Design review of a minibinder against a Roseateles DUF6916 family protein

The binder covers a surface of beta strands and neighbouring loops on the target, a DUF6916 family protein from Roseateles. Phenylalanine, isoleucine and valine side chains make much of this surface hydrophobic, with polar and charged groups alongside them. The binder is a helical minibinder of 79 residues. All structures and effects on binding described here are a model's predictions, presumably reasonable but not measured.

Target sequence, possibly one domain of the protein: MEPSYPQHQTFAPLLGERFELQYAGGETLSAELIEARPLGKAWLEGGRAPFSLLFKGPSAPALPQQIFRLAHPALQALDVFLVPVEAHADGVRYEAVFN

Starting binder sequence: SNLTPAQQAALDRFQEIARKFAEEVIAIARNGEPIEPLVEKYERLFTEVAKKDPDFARLYEEAGGQVFAAYMHMYDKLQ

Here is the predicted structure of the unmutated complex.
């Protein structure tokens, strides 16, 4: 029950759903989870298999990499480090990586 | 905001260290340098600050692994 390290299976059912990303002083950004993707075998012997999440946020503001407080009704709030990886006319993609 | 001043300061410091780490990852990736010394440098730095600041320690516990995972993945993509 208590939050533990996120797993791919936690997020896969939430593909296409909107999340609130809280940042700088309590401001929020609404973003859609558009990918939850395994990244192959564990990077360390005996470690967890890595995966990534890709969120699509609005084209403005374009936010730098930082910790966001991620919220969704199906999840307990958690802090996620997101990195902007692509900027498109229809929005900025932010990636989180877990291992 | 919902953060105390101490919590905000810890968050600001965490993000500043992470930003500097990213800058160095990009530089060494472009130069073809190995990432391991840089990982060791930043593990030590985060740990040293966490020992002195419990608000920072909570952030490191919650998000530190993600910072390293993100930048190792970035390094691999830049190779």
């Amino acid at each position: 029950m208590e939050p533990s390290y996120p797993q791919h299976q936690t997020f896969a059912p939430l593909l296409g759903e909107r999340f609130e990303l809280q940042y700088a002083g309590g401001e929020t950004l609404s973003a859609e989870l558009i990918e939850a993707r395994p990244l192959g075998k564990a990077w360390l012997e005996g470690g967890r298999a890595p995966f990534s999440l890709l969120f699509k946020g609005p084209s403005a503001p374009a936010l730098p990499q930082q910790i966001f407080r991620l919220a969704h009704p199906a999840l307990q709030a958690l802090d996620v480090f997101l990195v902007p990886v692509e900027a498109h006319a229809d929005g900025v993609r932010y990636e989180a990586v877990f291992n | 905001s919902n953060l105390t001043p101490a919590q905000q300061a810890a968050l600001d410091r965490f993000q500043e260290i992470a930003r500097k780490f990213a800058e160095e990852v990009i530089a060494i990736a472009r130069n073809g340098e190995p990432i391991e010394p840089l990982v060791e440098k930043y593990e030590r730095l985060f740990t040293e600050v966490a020992k002195k600041d419990p608000d920072f320690a909570r952030l490191y516990e919650e998000a530190g692994g993600q910072v390293f995972a993100a930048y190792m993945h970035m390094y691999d993509k830049l190779q």

In the starting design, the binder's first helix lies against target Q66, I67 and F81. Its third helix makes the longer contact, running from target D79 past F81 and V97 to L39 and E95. Each mutant is made from the running best, initially the starting design, and is compared with it. All mutations are in the binder.

1. The first mutant changes Y to I at position 71 and H to L at position 73, both in the third helix. Binder Y71 hydrogen-bonds to target Q65 and rests on F81, while binder H73 lies against target L39 and V97. Predicted binding is greatly reduced, and the model cannot place the binder with confidence. Aliphatic side chains may fit poorly where the rings sat, but the loss cannot be assigned to either mutation alone.

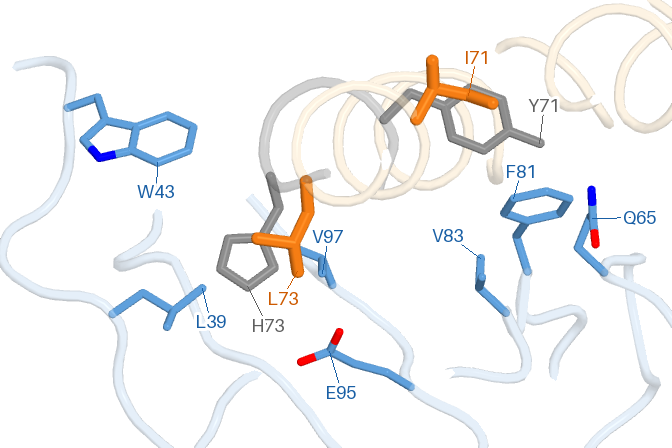
Y to I at position 71 and H to L at position 73, with old side chains in gray, new ones in orange and target residues, including L39, Q65, F81 and V97, in blue. In every panel, a dashed line is a polar contact in that particular model; only those that persist from model to model count as bonds in the text.

2. M to D at position 74 replaces a third-helix methionine that only grazes target V83. The mutation is predicted to be very damaging, and no reliable binding arrangement emerges. A likely reason is that a carboxylate beside a valine would shed water without gaining a polar partner, although losing the methionine may matter in itself.

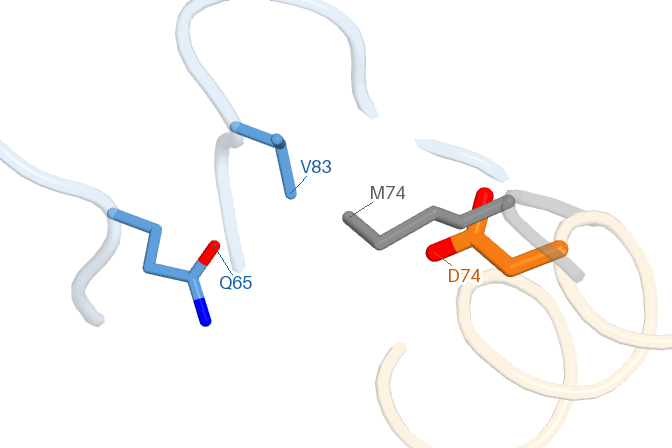
M to D at position 74, shown with target Q65 and V83.

3. Q to Y at position 66 alters a third-helix glutamine that hydrogen-bonds to the backbone of target D79 and F81 and touches V80 and F98. The mutant comes out far behind in the prediction, with its placement uncertain. A glutamine amide can both donate and accept hydrogen bonds along a strand's backbone, a pairing that a bulky tyrosine probably cannot reproduce.

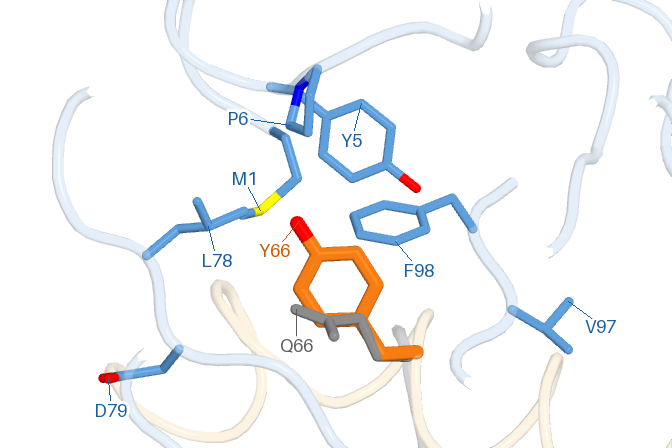
Q to Y at position 66, with target residues including Y5, L78, D79 and F98.

4. A to R at position 22 lengthens a first-helix residue that scarcely reaches target Q65. This is expected to help, and the mutant becomes the running best. The arginine hydrogen-bonds to target Q65, and binder A70 gains contact with target V97. The long polar side chain plausibly bridges a gap to the target loop that alanine leaves open.

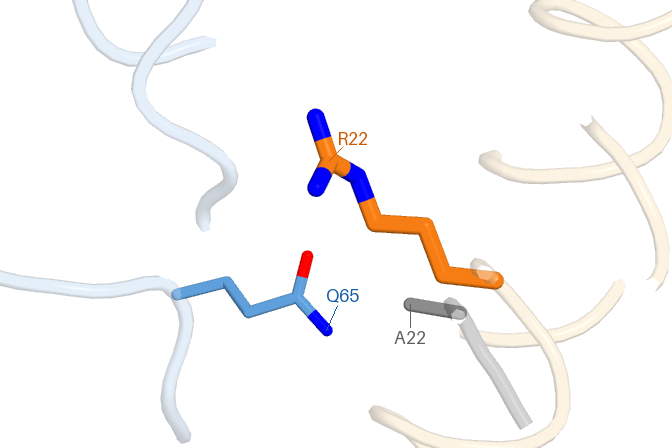
A to R at position 22, beside target Q65.

5. Q to Y at position 66 is now made in the binder carrying R22. The glutamine again bonds to the backbone of target D79 and F81 and sits against V80 and F98. By the model, this mutant is much less likely to bind, and it has no dependable docked position. The added arginine evidently cannot make up for replacing this glutamine.

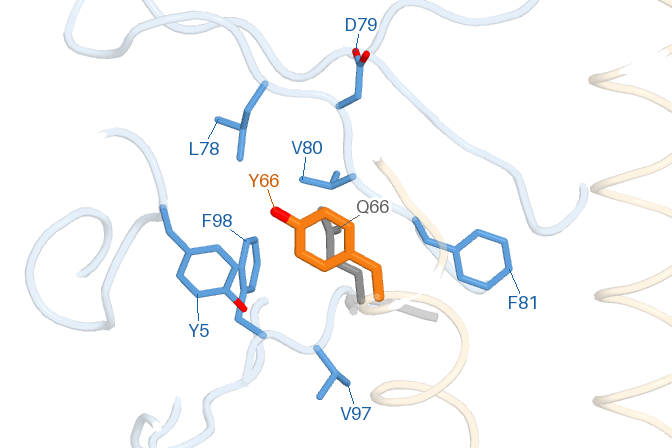
Q to Y at position 66, with target residues including D79, V80, F81 and F98.

6. Y to F at position 71 removes the hydroxyl from the tyrosine that hydrogen-bonds to target Q65 and leans on F81. Predicted binding is greatly improved, and binder F71 joins R22 in the running best. The ring keeps its contact with target F81 while the hydrogen bond disappears. Perhaps that bond does not repay the cost of taking the hydroxyl out of water, so a purely hydrophobic ring suits the site better.

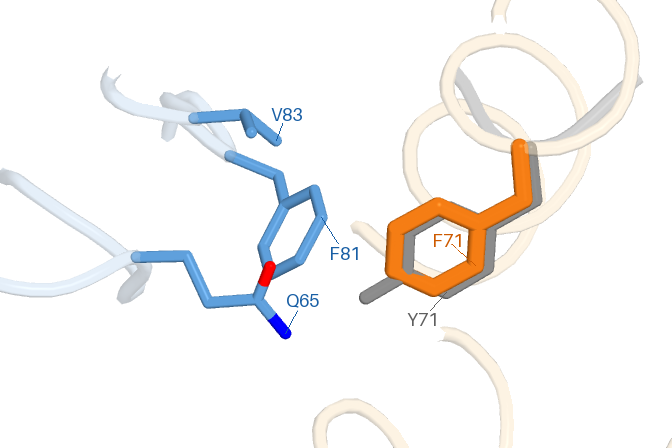
Y to F at position 71, near target Q65, F81 and V83.

7. E to K at position 62 reverses the charge of a third-helix glutamate lying close to the likewise negative target D79. Predicted binding is essentially unchanged, and the mutation is not kept. The lysine forms a salt bridge with target D79, while binder L11 loses contact with target I67. These changes may cancel, or the salt bridge may be worth little in competition with water.

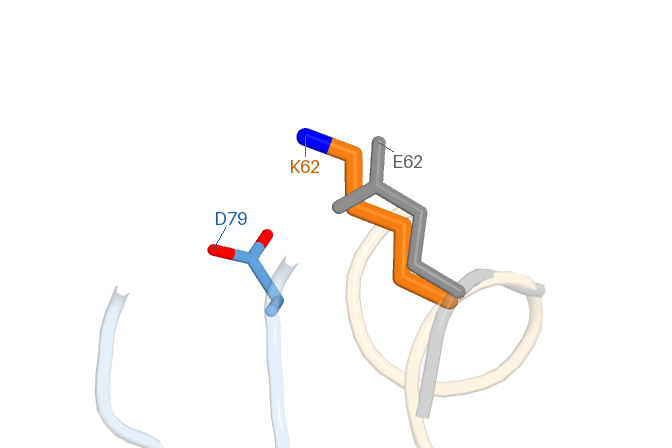
E to K at position 62, beside target D79.

8. This mutant combines E to K at position 62 with A to R at position 70. The glutamate sits near target D79, and the alanine nestles against target F81 and V97. The pair is expected to hurt. Binder K62 touches target D79 but lies near the positive target R69. Binder R70 meets target V83 and V97 and forms a salt bridge with E95, while binder K77 loses its own bridge to that glutamate. Since the lysine alone is neutral, the arginine or its combination with the lysine is the likely cause, possibly through competition for target E95.

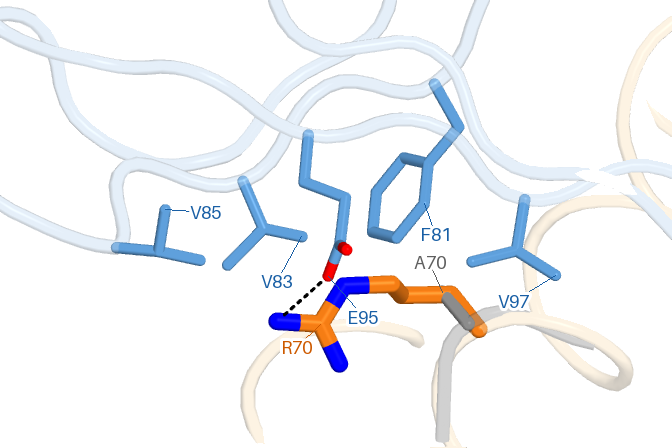
A to R at position 70, with target F81, V83, V85, E95 and V97.

9. A to Q at position 70 puts a longer, uncharged side chain in place of the alanine against target F81 and V97. It is predicted to be tolerated, without a clear gain, so the running best keeps alanine. The glutamine preserves those contacts, reaches target V83 and hydrogen-bonds to the backbone of E95. There appears to be room here, though the extra contacts may only offset the cost of confining a flexible polar group.

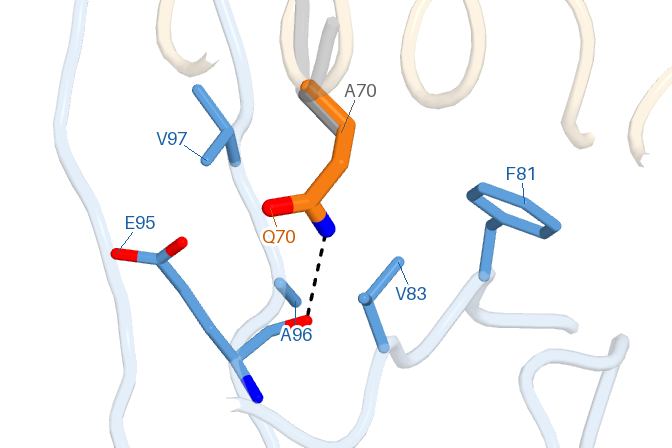
A to Q at position 70, with target residues including F81, V83, E95 and V97.

10. A to Y at position 18 introduces a ring where a first-helix alanine meets target F81. Predicted binding is sharply reduced, and the model finds no convincing way to seat the binder. The alanine probably allows a close approach to the target that tyrosine obstructs.

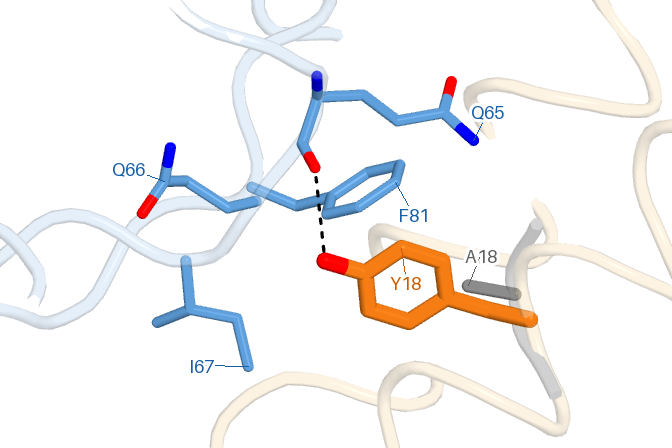
A to Y at position 18, with target Q65, Q66, I67 and F81.

11. M to I at position 74 exchanges the methionine that brushes target V83 for another hydrophobic residue. The mutant falls far behind in the prediction, and the isoleucine makes no lasting contact with the target. The contacts do not explain so large a loss. As aspartate also fares badly here, methionine's length and flexibility may matter, perhaps to the binder's own packing.

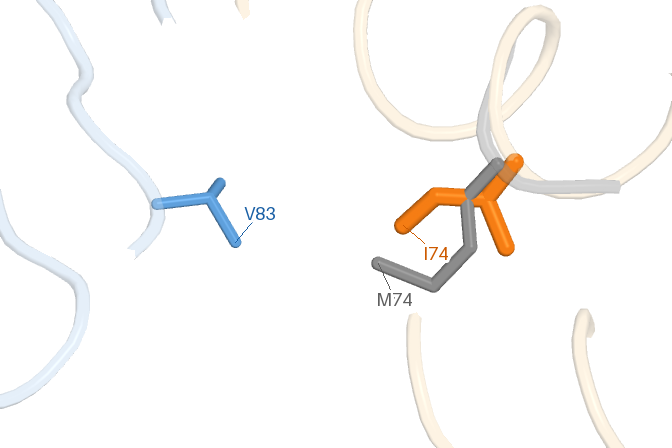
M to I at position 74, shown with target V83.

12. F to L at position 14 shrinks a first-helix residue that rests against target I67. Predicted binding stays about the same, and the running best retains phenylalanine. The leucine still touches target I67, and binder F71 picks up contact with target Q65. A hydrophobic side chain seems sufficient here, with or without a ring.

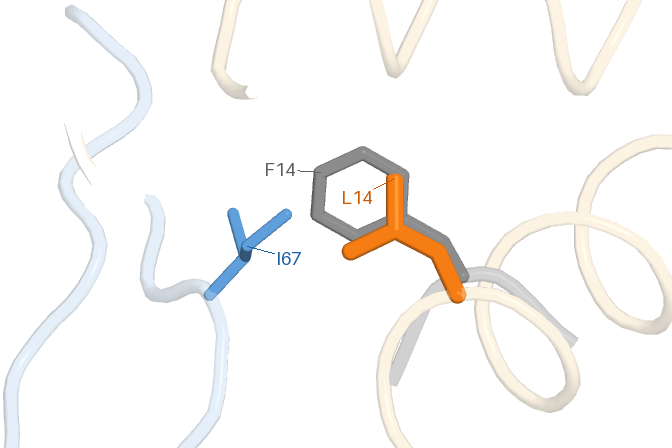
F to L at position 14, beside target I67.

13. A to W at position 69 enlarges a third-helix alanine that, in the running best, touches target W43 and V97. The change is predicted to be severely damaging. The tryptophan keeps those neighbours and also reaches target P50 and N99. Its bulk may prevent the helix from settling well, despite the wider contact.

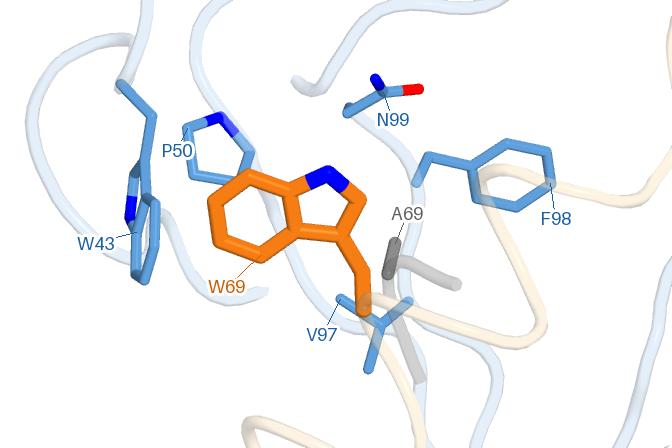
A to W at position 69, with target W43, P50, V97, F98 and N99.

14. V to I at position 67 comes together with K to R at position 77, both in the third helix. The valine lies on target F81, and the lysine forms a salt bridge with target E95. By the model, the mutant is less likely to bind. Both new residues keep these interactions, while target W43 gains contact with binder H73 and a hydrogen bond to binder D76 but loses binder A69. This suggests a shift between helix and loop, although the contacts neither clearly explain the loss nor single out a mutation.

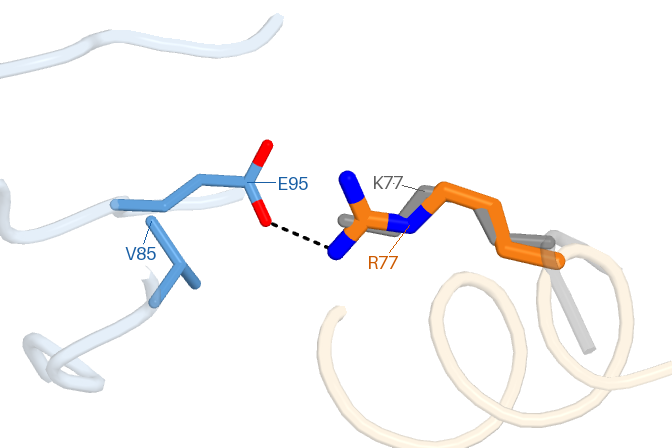
K to R at position 77, near target V85 and E95.

15. A to I at position 69 places a branched side chain where alanine meets target W43 and V97. This is expected to hurt greatly. The isoleucine additionally reaches target L44 and N99. Binder R22 and F71 settle against target Q65, and binder H73 against target W43, but binder A70 loses target V97. As with tryptophan, added bulk probably disturbs how the helix sits.

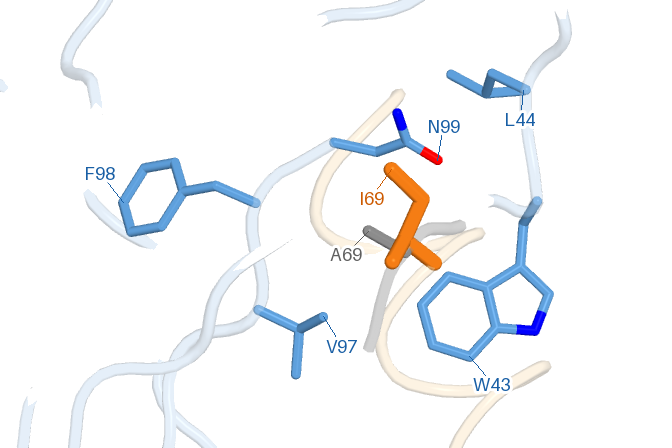
A to I at position 69, with target W43, L44, V97, F98 and N99.

16. This mutant changes R to K at position 22 and F to Y at position 71. In the running best, the arginine only skims target Q65 and P84, and the phenylalanine rests on target F81. Predicted binding is strongly reduced. Both new residues hydrogen-bond to target Q65, and the tyrosine stays on F81. However, binder L11 and A18 lose their contacts with target I67 and F81, and binder Q15 loses its bond to the target I67 backbone. Mutant 6 makes the restored hydroxyl a likely contributor, but the lysine's share is unknown.

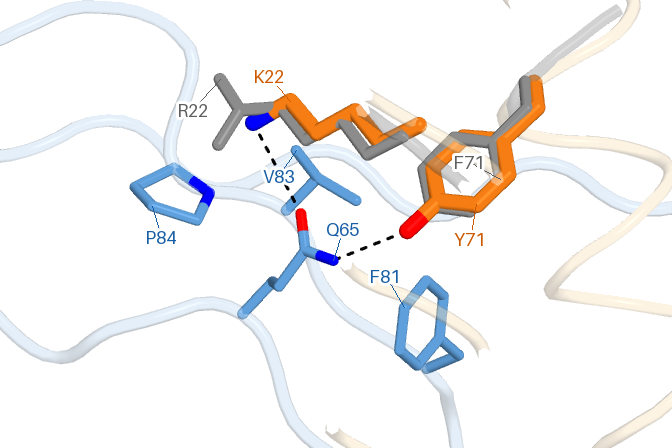
R to K at position 22 and F to Y at position 71, with target Q65, F81, V83 and P84.

17. A to R at position 69 substitutes a flexible, charged residue for the alanine beside target W43 and V97. The mutant comes out far behind in the prediction. The arginine adds contact with target N99, and binder R22 and F71 meet target Q65, but binder Q66 loses target F98 and binder A70 loses target V97. With aromatic, branched and charged replacements all faring poorly, size is the likeliest common problem.

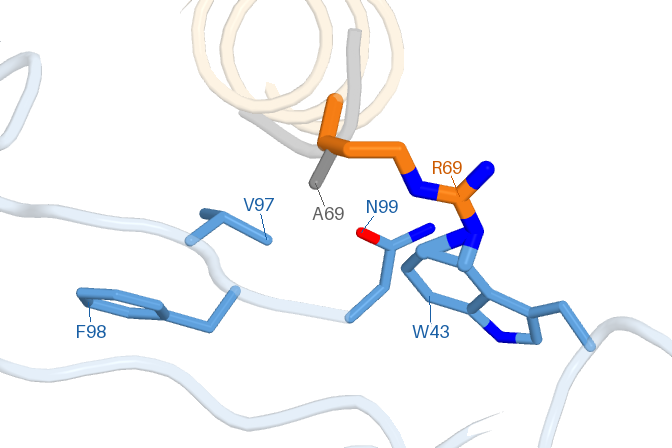
A to R at position 69, with target W43, V97, F98 and N99.

18. Q to E at position 7 is paired with A to L at position 63. The first-helix glutamine has no persistent contact with the target, while the third-helix alanine touches target I67. The pair is predicted to be advantageous, and both mutations enter the running best. Binder E7 remains out of contact, whereas binder L63 spans target I67, D79 and V80. Binder R22 gains a hydrogen bond to the target P84 backbone, binder E62 and F71 meet target D79 and Q65 respectively, and binder Q66 gives up target V80. Fuller hydrophobic packing by leucine is a plausible explanation, but neither mutation is tested alone.

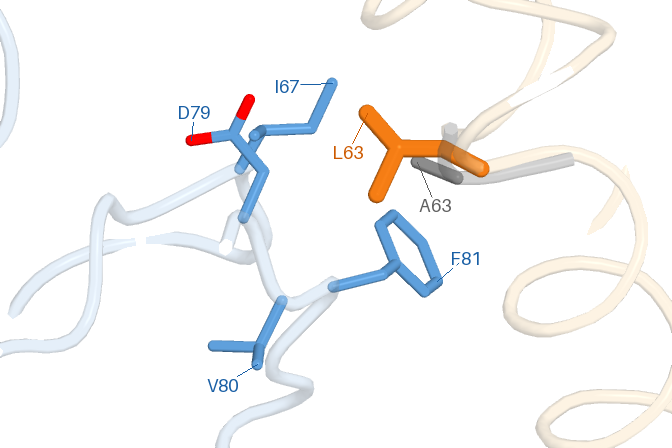
A to L at position 63, with target I67, D79, V80 and F81.

19. E to S at position 62 removes the negative side chain that now touches target D79. Predicted binding is about level with the running best, so the glutamate stays. The serine makes no consistent contact with the target. Together with mutant 7, this suggests that the neighbouring like charges cost little.

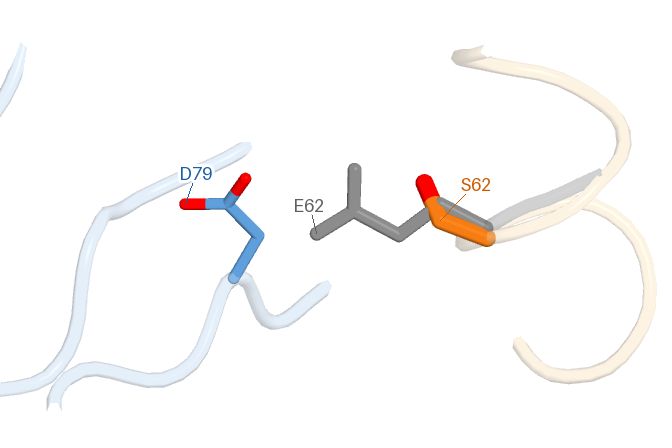
E to S at position 62, shown with target D79.

The best design overall is mutant 18, which comes out far ahead of the start in the prediction and has a confidently modelled interface. It carries Q to E at position 7, A to R at position 22, A to L at position 63 and Y to F at position 71.

Final binder sequence: SNLTPAEQAALDRFQEIARKFREEVIAIARNGEPIEPLVEKYERLFTEVAKKDPDFARLYEELGGQVFAAFMHMYDKLQ

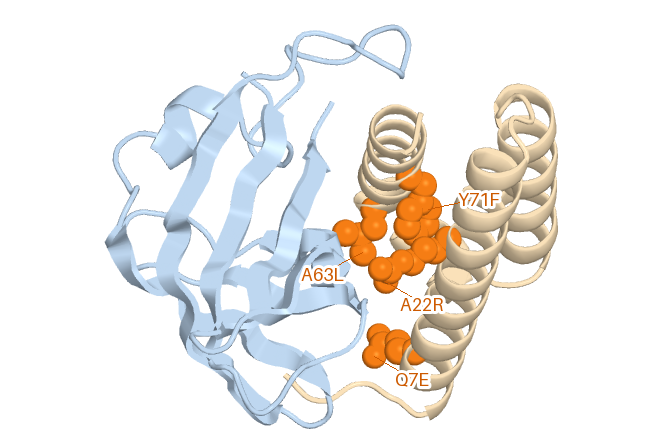
The whole final complex, with the target in pale blue, the binder in pale orange and the side chains that differ from the start as orange spheres.

On this target, the predictions favor close hydrophobic cover of I67, F81 and V97. Binder L11, F14 and L63 cover target I67, with leucine also tolerated at position 14. Binder A18, V67, A70 and F71 surround target F81, and phenylalanine is strongly preferred to tyrosine at position 71. Alanine is favored at binder positions 18 and 69, while position 70 also accepts glutamine.

Among polar residues, the predictions favor glutamine at binder position 66, bonded to the target's strand backbone, and arginine at position 22, reaching target Q65 and P84. The best design also pairs binder K77 with target E95 and binder D76 with target K41, and sets binder M72 and H73 against target W43, though no mutant isolates these contacts. Charge at binder position 62 appears to matter little on its own.

The predictions argue against bulk at binder positions 18 and 69, tyrosine at 66, arginine at 70 together with lysine at 62, and replacing M74 with aspartate or isoleucine. They also disfavor isoleucine at 71 with leucine at 73, and isoleucine at 67 with arginine at 77. Extra contacts alone are a poor guide to predicted binding here, where a close fit of both helices appears to matter more.